The target was methylmalonyl-CoA epimerase from Chloroflexota: MFRRLDHVGIVVHDLEASIQTYCQQLGFTLLSRVSIPEQLVEAAFLDGGNSTIELIAPTDTTSGTARFLANRGEGTHHVCYEVDDIEAALKTLQERGLRLIDETPRRGVHGLVAFVHPKAAHGVMIELLQKDSHAH

The starting antibody Fv, numbered sequentially along each chain, was: VH: QVQLVQSGAEVKKPGASVKVSCKASGYTFTSGWMHWVRQAPGQGLEWMGRIVPHNGETKYAPRLQDRVTMTRDTSTSTVYMELSSLRSEDTAVYYCARNGQGGSSYWGQGTTVTVSS VL: DVVMTQSPLSLPVTLGQPASISCKSSQSLIDEDKVEYLNWFQQRPGQSPRRLIYEADSRVSGVPDRFSGSGSGTDFTLKISRVEAEDVGVYYCMQSYPEPWTFGQGTRLEIK

Computed backbone of the complex, before any changes:
């Protein structure tokens, strides 16, 4: 079911300041930076070696990211695992009785995504990612 | 360890102002929000507002927004709450509080403010 | 503003017996991510409040397992499976989204 750890998502107040910390001071390489208006966030993806670090900042105080910041502060938000077939993965997790945030996939930046509720995993939010097919 | 240490008790007359401090230690000061909550004698808890120490942004409870100001000093890891135009009903214990990871919470010891003529 | 209503407001309990406190919100607390920002706090006499439960049913680390939270939407419950002498105090429910944060009136737990 799970192929590999794709990324760790870290929620921050200020994306620019966090890119400076992670890239200029800690030495990570910035891979890309995107706006995700449907989630009311902007994100930066950093090269973590065999995985990616995703820095996430809210663009609107009503976003889920802003609520996380208000209640938990800056820090690790989720871990994301790549799966081959997200619909099949979700069906399997539902049959096992795990609590899901998303019962069906939704569109993410790099493919289809769905979230497992943190109550199902001892307080850790797990993202499932089915990557988009590579044409070239 | 995370600690929030507040300034000492204050006695004020109606119409005066009070400024309560909350010094934070044991964590990265700018990593989370700081909230202020007060409790009148024998009463429940009332959220007053919060400040984002990273950039100084504030949001206040609508009932208090004309009289409350929250500030911070990142060089001393301290937040401040100032309440002006004090009234007898502002007599309360004032707490600073922050949320931590895993639902943990950290509260200052409380500052008693007494408003009397 | 979200109104939080607790019952009972006074709760005398015999040592070793269970206790249950209800909290109702004036609107659903479920957000689009199915997270419920409903909290339970304990305030012992003369002390600052202490969070026991976050996100409706998650126990804060270090809180005894005799404390549990349950409920969803608008109806929430705090249970203490076996009341101990140290549990004396006032219990508050609180919603932490949206702002402003709002508390229930408090439930005073006493040993009878």
């Amino acid at each position: 079911m799970f192929r590999r750890l794709d990324h760790v998502g870290i929620v921050v107040h200020d994306l620019e300041a966090s890119i400076q910390t992670y890239c200029q001071q800690l030495g990570f390489t910035l891979l890309s930076r995107v706006s995700i208006p449907e989630q009311l966030v902007e994100a930066a993806f950093l090269d973590g070696g065999n995985s990616t670090i995703e820095l996430i900042a809210p663009t609107d105080t009503t976003s889920g990211t802003a609520r996380f910041l208000a209640n938990r502060g800056e820090g690790t938000h989720h871990v994301c695992y790549e799966v081959d077939d997200i619909e099949a993965a979700l069906k399997t997790l539902q049959e096992r009785g795990l609590r899901l945030i998303d019962e069906t996939p939704r569109r993410g930046v790099h493919g289809l995504v769905a979230f497992v509720h943190p109550k199902a995993a001892h307080g850790v939010m797990i993202e499932l990612l089915q990557k988009d097919s590579h044409a070239h | 360890q995370v600690q929030l240490v507040q300034s000492g008790a204050e006695v004020k007359k109606p119409g005066a102002s009070v400024k309560v401090s909350c010094k934070a230690s044991g964590y990265t000061f700018t990593s989370g929000w700081m909230h202020w909550v007060r409790q009148a004698p024998g009463q429940g808890l009332e959220w007053m507002g919060r400040i984002v120490p990273h950039n100084g942004e504030t949001k206040y409870a609508p009932r208090l927004q004309d009289r409350v100001t929250m500030t911070r000093d990142t060089s001393t890891s301290t937040v401040y709450m100032e309440l002006s135009s004090l009234r007898s009903e502002d007599t309360a214990v004032y707490y600073c509080a922050r949320n931590g990871q895993g639902g943990s919470s950290y509260w200052g010891q409380g500052t008693t403010v007494t408003v009397s003529s | 503003d979200v109104v939080m209503t607790q019952s009972p407001l006074s709760l005398p309990v015999t040592l070793g017996q269970p206790a249950s406190i209800s909290c109702k919100s004036s609107q659903s607390l479920i957000d689009e991510d199915k997270v419920e920002y409903l909290n339970w706090f304990q305030q012992r006499p003369g002390q600052s409040p202490r969070r026991l439960i976050y996100e409706a049913d998650s126990r804060v680390s270090g809180v005894p397992d005799r404390f549990s939270g349950s409920g969803s939407g608008t109806d929430f419950t705090l249970k203490i499976s076996r009341v101990e002498a140290e549990d004396v105090g006032v219990y508050y429910c609180m919603q932490s989204y949206p702002e402003p944060w709002t508390f229930g009136q408090g439930t005073r737990l006493e040993i009878k």

All structures and binding outcomes here were computed from modelled interfaces, and none was measured.

Let's begin with light-chain Y54H, which was predicted to hurt binding. This framework tyrosine only grazed target R72, and with histidine the antibody could not be placed reliably. So marginal a contact did not explain the loss.

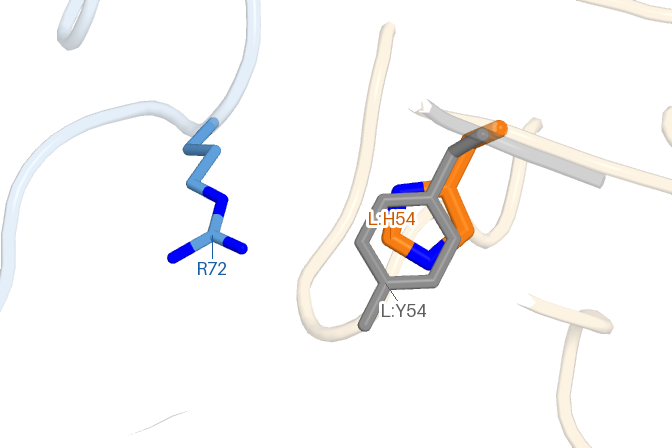
Light-chain Y54H near target R72, with the old side chain gray, the new one orange and the target's residues blue. Only one of the repeated predictions is pictured each time, with dashes for its possible hydrogen bonds; some don't hold up in repeat predictions, and the text doesn't count them.

Light-chain K34E destabilized the modelled complex. The CDR-L1 lysine had rested on target I101 and hydrogen-bonded to its backbone, while its own backbone bonded to target H117. The glutamate design gave no trustworthy structure, but a carboxylate cannot donate a hydrogen bond as lysine does, which may have mattered.

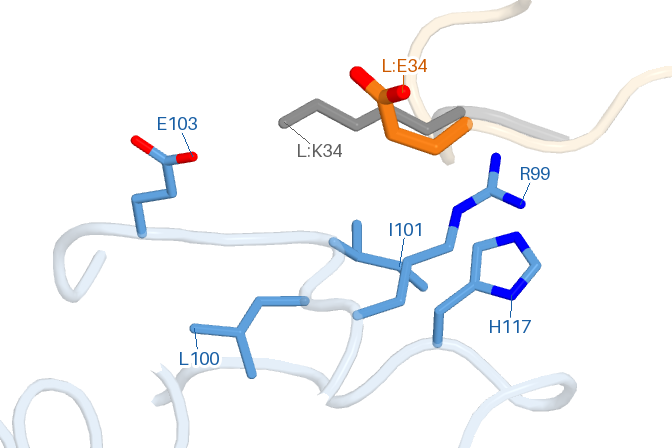
Light-chain K34E beside target I101, E103 and H117.

For light-chain E32N, the computed verdict was a loss. The CDR-L1 glutamate had formed a salt bridge with target R67. Where the asparagine sat was uncertain, though a neutral amide would presumably attract the arginine less.

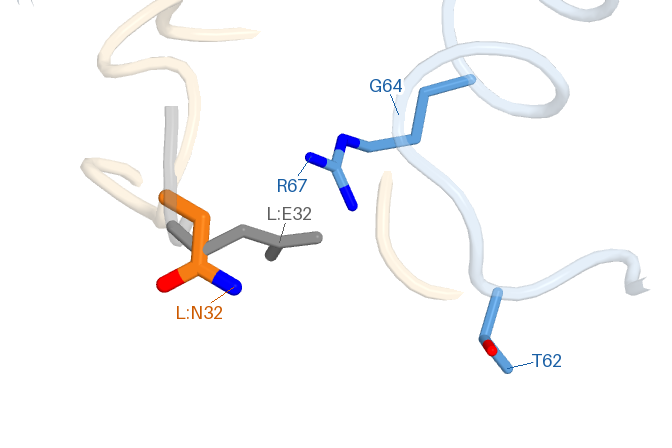
Light-chain E32N with target T62, G64 and R67.

The light-chain K34L design was predicted to bind less strongly than the parent sequence, and its geometry was unresolved. Leucine could in principle lie against target I101, but lacks the amine that bonded to that residue's backbone. Together with the glutamate result, this suggested that lysine's reach and positive tip both counted.

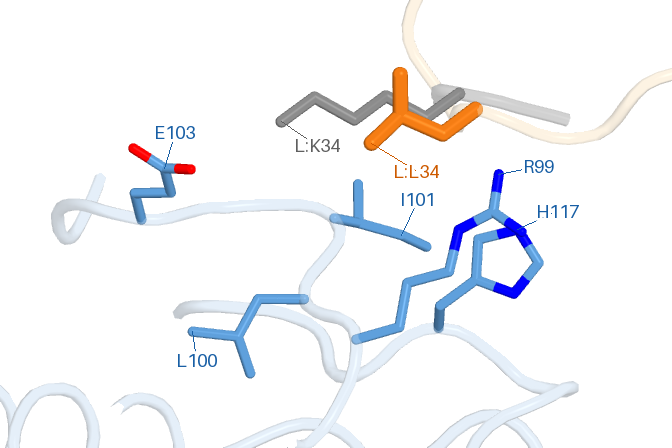
Light-chain K34L beside target I101, E103 and H117.

With light-chain D57W, predicted binding went down. The CDR-L2 aspartate had lain against target K119 and formed a salt bridge with it. No dependable model emerged for tryptophan, so lost charge and added bulk were both plausible causes.

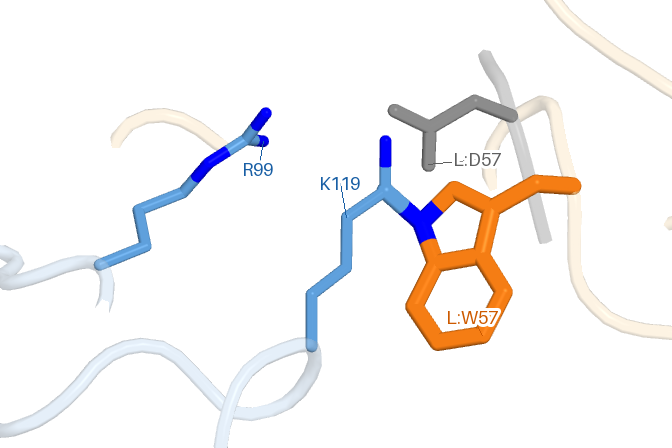
Light-chain D57W near target R99 and K119.

Heavy-chain G32H was a gain for predicted binding and entered the parent sequence. The CDR-H1 glycine had scarcely reached target G73, whereas histidine settled against it. A target glycine leaves its backbone exposed, which probably suited a flat ring. Elsewhere, the heavy-chain T30 backbone gained a hydrogen bond to target H13, heavy-chain Q101 met target R72, and light-chain W101 met target A70.

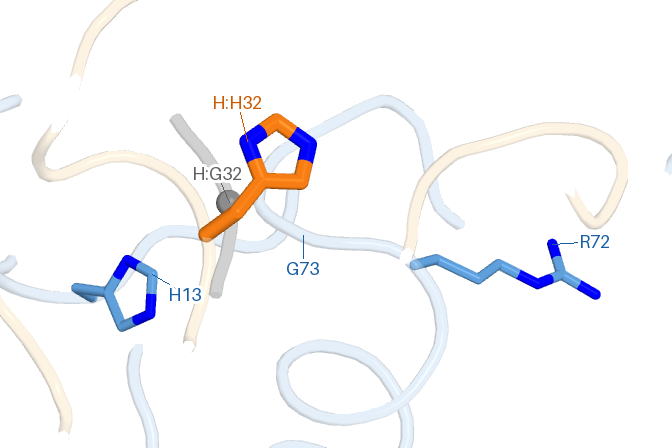
Heavy-chain G32H with target H13, R72 and G73.

Next came heavy-chain S31K + light-chain S58Q, which hurt predicted binding badly. The CDR-H1 serine had sat against target E74, bonded backbone to backbone, and the CDR-L2 serine had hydrogen-bonded to target K119. Longer side chains may have crowded these close approaches, but the new arrangement was uncertain and neither change was tested alone.

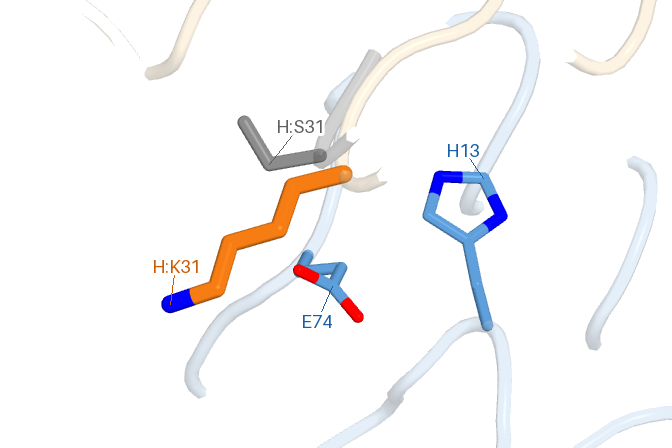
Heavy-chain S31K near target H13 and E74.

Heavy-chain W33Y greatly destabilized the modelled complex. The CDR-H1 tryptophan had covered target H13, L69 and A70 and hydrogen-bonded to that histidine. Tyrosine still touched target H13 and A70 but lost the bond and the leucine contact, suggesting that the site needed the broader indole. Hydrogen bonds from heavy-chain T30 and H54 also disappeared. Farther off, light-chain Y97 gained one to the target T61 backbone, and target R67 switched its salt bridge from light-chain E32 to D33.

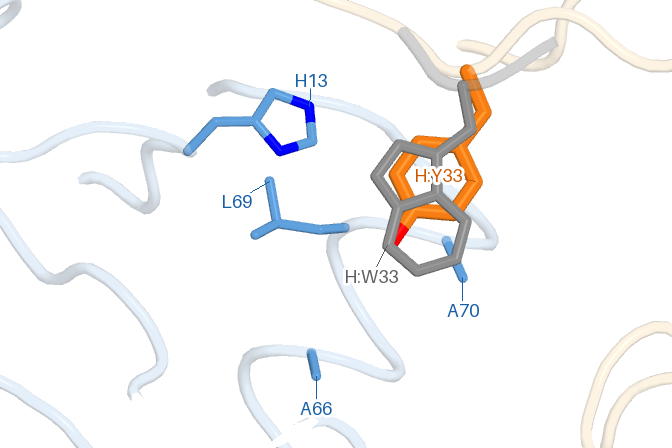
Heavy-chain W33Y with target H13, L69 and A70.

For heavy-chain H54Y + light-chain V35L, the computed verdict was a gain, and both changes were kept. In CDR-H2, tyrosine reproduced histidine's contacts with target H13 and D14, including the hydrogen bond to the aspartate. In CDR-L1, valine had only brushed target H117, while the longer leucine lay against target H117 and P118. That added nonpolar contact was a plausible explanation, although the pairing left the credit unassigned.

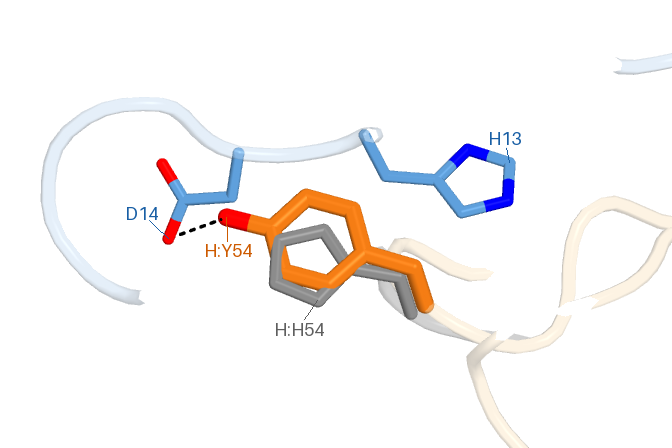
Heavy-chain H54Y beside target H13 and D14.

The light-chain L35I + Y97F design was expected to bind less strongly than the parent sequence. Isoleucine, which branches closer to the backbone, contacted target M125 instead of H117 and P118. In CDR-L3, phenylalanine stayed against target R67 as tyrosine had, while that arginine traded light-chain E32 for D33 as its salt-bridge partner. Either the altered branching or the missing hydroxyl could have been responsible.

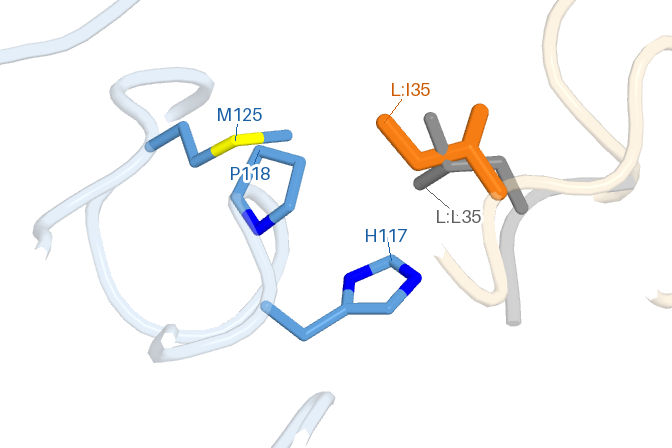
Light-chain L35I with target H117, P118 and M125.

Heavy-chain H32Q moved predicted binding downward. Where histidine had rested on target G73, glutamine merely skimmed target H13, L69, G73 and E74. Heavy-chain Q101 gained a hydrogen bond to the target E74 backbone, but heavy-chain S31 lost its own, and heavy-chain W33 and Y54 came away from target L69 and H13, respectively. The rigid ring had probably helped seat its neighbours.

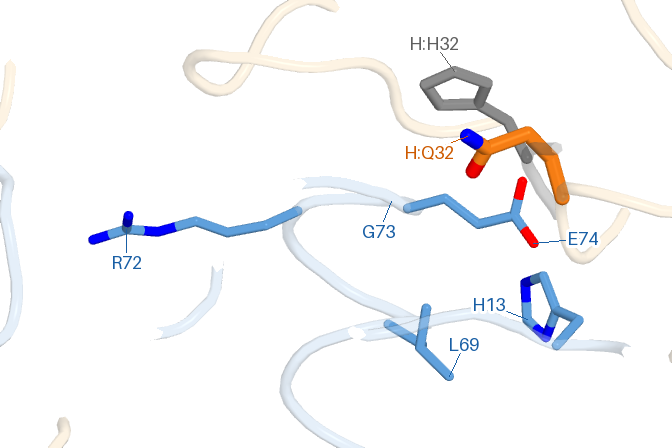
Heavy-chain H32Q among target H13, L69, G73 and E74.

Heavy-chain Q101S was roughly neutral for predicted binding and was not kept. The CDR-H3 glutamine had hydrogen-bonded to the backbone of target R72, a residue that serine hardly reached. That bond apparently added little, perhaps because water could replace it.

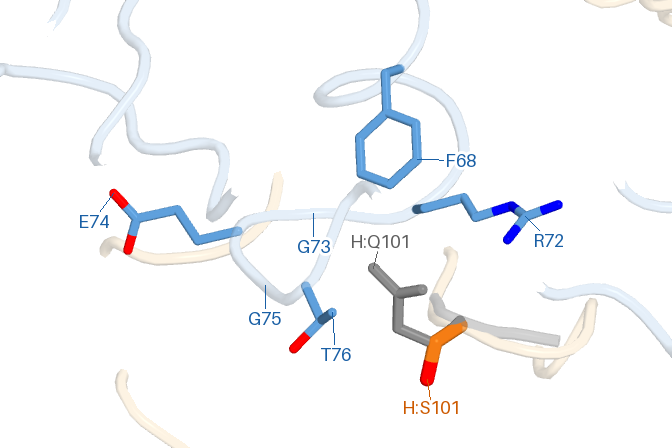
Heavy-chain Q101S near target R72, G73 and E74.

Let's turn to heavy-chain Y54T + N99D, which hurt predicted binding severely. The tyrosine had engaged target H13 and D14, while the CDR-H3 asparagine had touched target N71 and hydrogen-bonded to the target A70 backbone. Threonine offers less surface, and aspartate cannot donate to a backbone carbonyl. Either could have been costly, and there was no reliable structure to tell them apart.

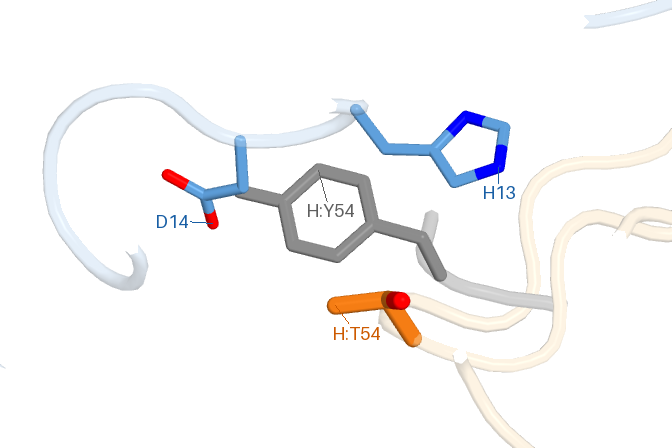
Heavy-chain Y54T beside target H13 and D14.

Light-chain E55I stabilized the modelled complex and joined the parent sequence. The CDR-L2 glutamate had formed a salt bridge with target R72 and bonded through its backbone to target K119. Isoleucine instead leaned on target P118. Heavy-chain H35 also gained a hydrogen bond to the target A70 backbone, light-chain D33 gained one to target H77, and light-chain D31 closed against target R67. Covering the nonpolar proline, along with these adjustments, apparently outweighed the lost charge pair.

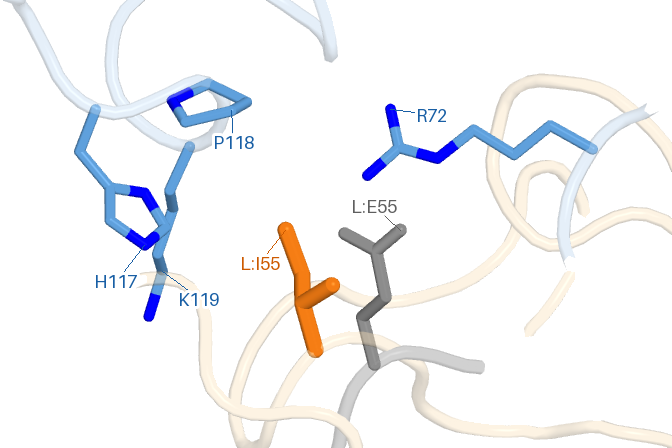
Light-chain E55I with target R72, P118 and K119.

The best design carried heavy-chain G32H + H54Y and light-chain V35L + E55I, and was predicted to bind far better than the start: VH: QVQLVQSGAEVKKPGASVKVSCKASGYTFTSHWMHWVRQAPGQGLEWMGRIVPYNGETKYAPRLQDRVTMTRDTSTSTVYMELSSLRSEDTAVYYCARNGQGGSSYWGQGTTVTVSS VL: DVVMTQSPLSLPVTLGQPASISCKSSQSLIDEDKLEYLNWFQQRPGQSPRRLIYIADSRVSGVPDRFSGSGSGTDFTLKISRVEAEDVGVYYCMQSYPEPWTFGQGTRLEIK

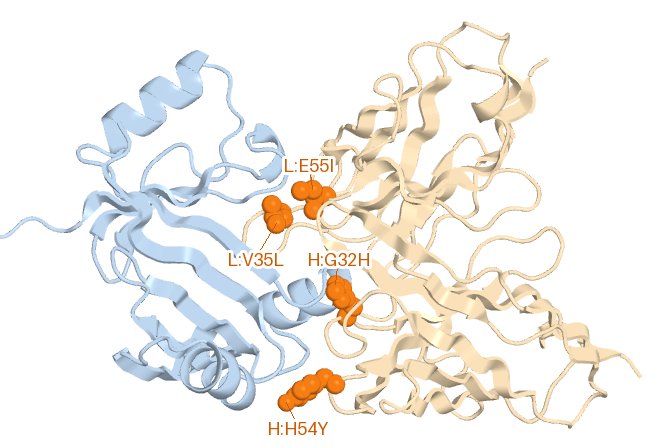
The whole final complex, with the target pale blue, the binder pale orange and the side chains that differ from the start as orange spheres.

On the heavy chain, the predictions favored rings against target H13, D14 and the stretch from L69 to G73: histidine at 32, tryptophan at 33 and, less certainly, tyrosine at 54. Paired changes also pointed tentatively to a small heavy-chain S31 and a hydrogen-bond donor at heavy-chain N99, both next to target backbone.

On the light chain, they favored aliphatic side chains over target P118, with I55 supported directly and L35 only through paired changes. Around these they preferred complementary charges: light-chain E32 for target R67, light-chain D57 for target K119 and R99, and light-chain K34, which lay on target I101 and paired with target D102 in the final model. They argued against shrinking the rings or removing those charges, although the salt bridge to target R72 was worth trading for nonpolar contact.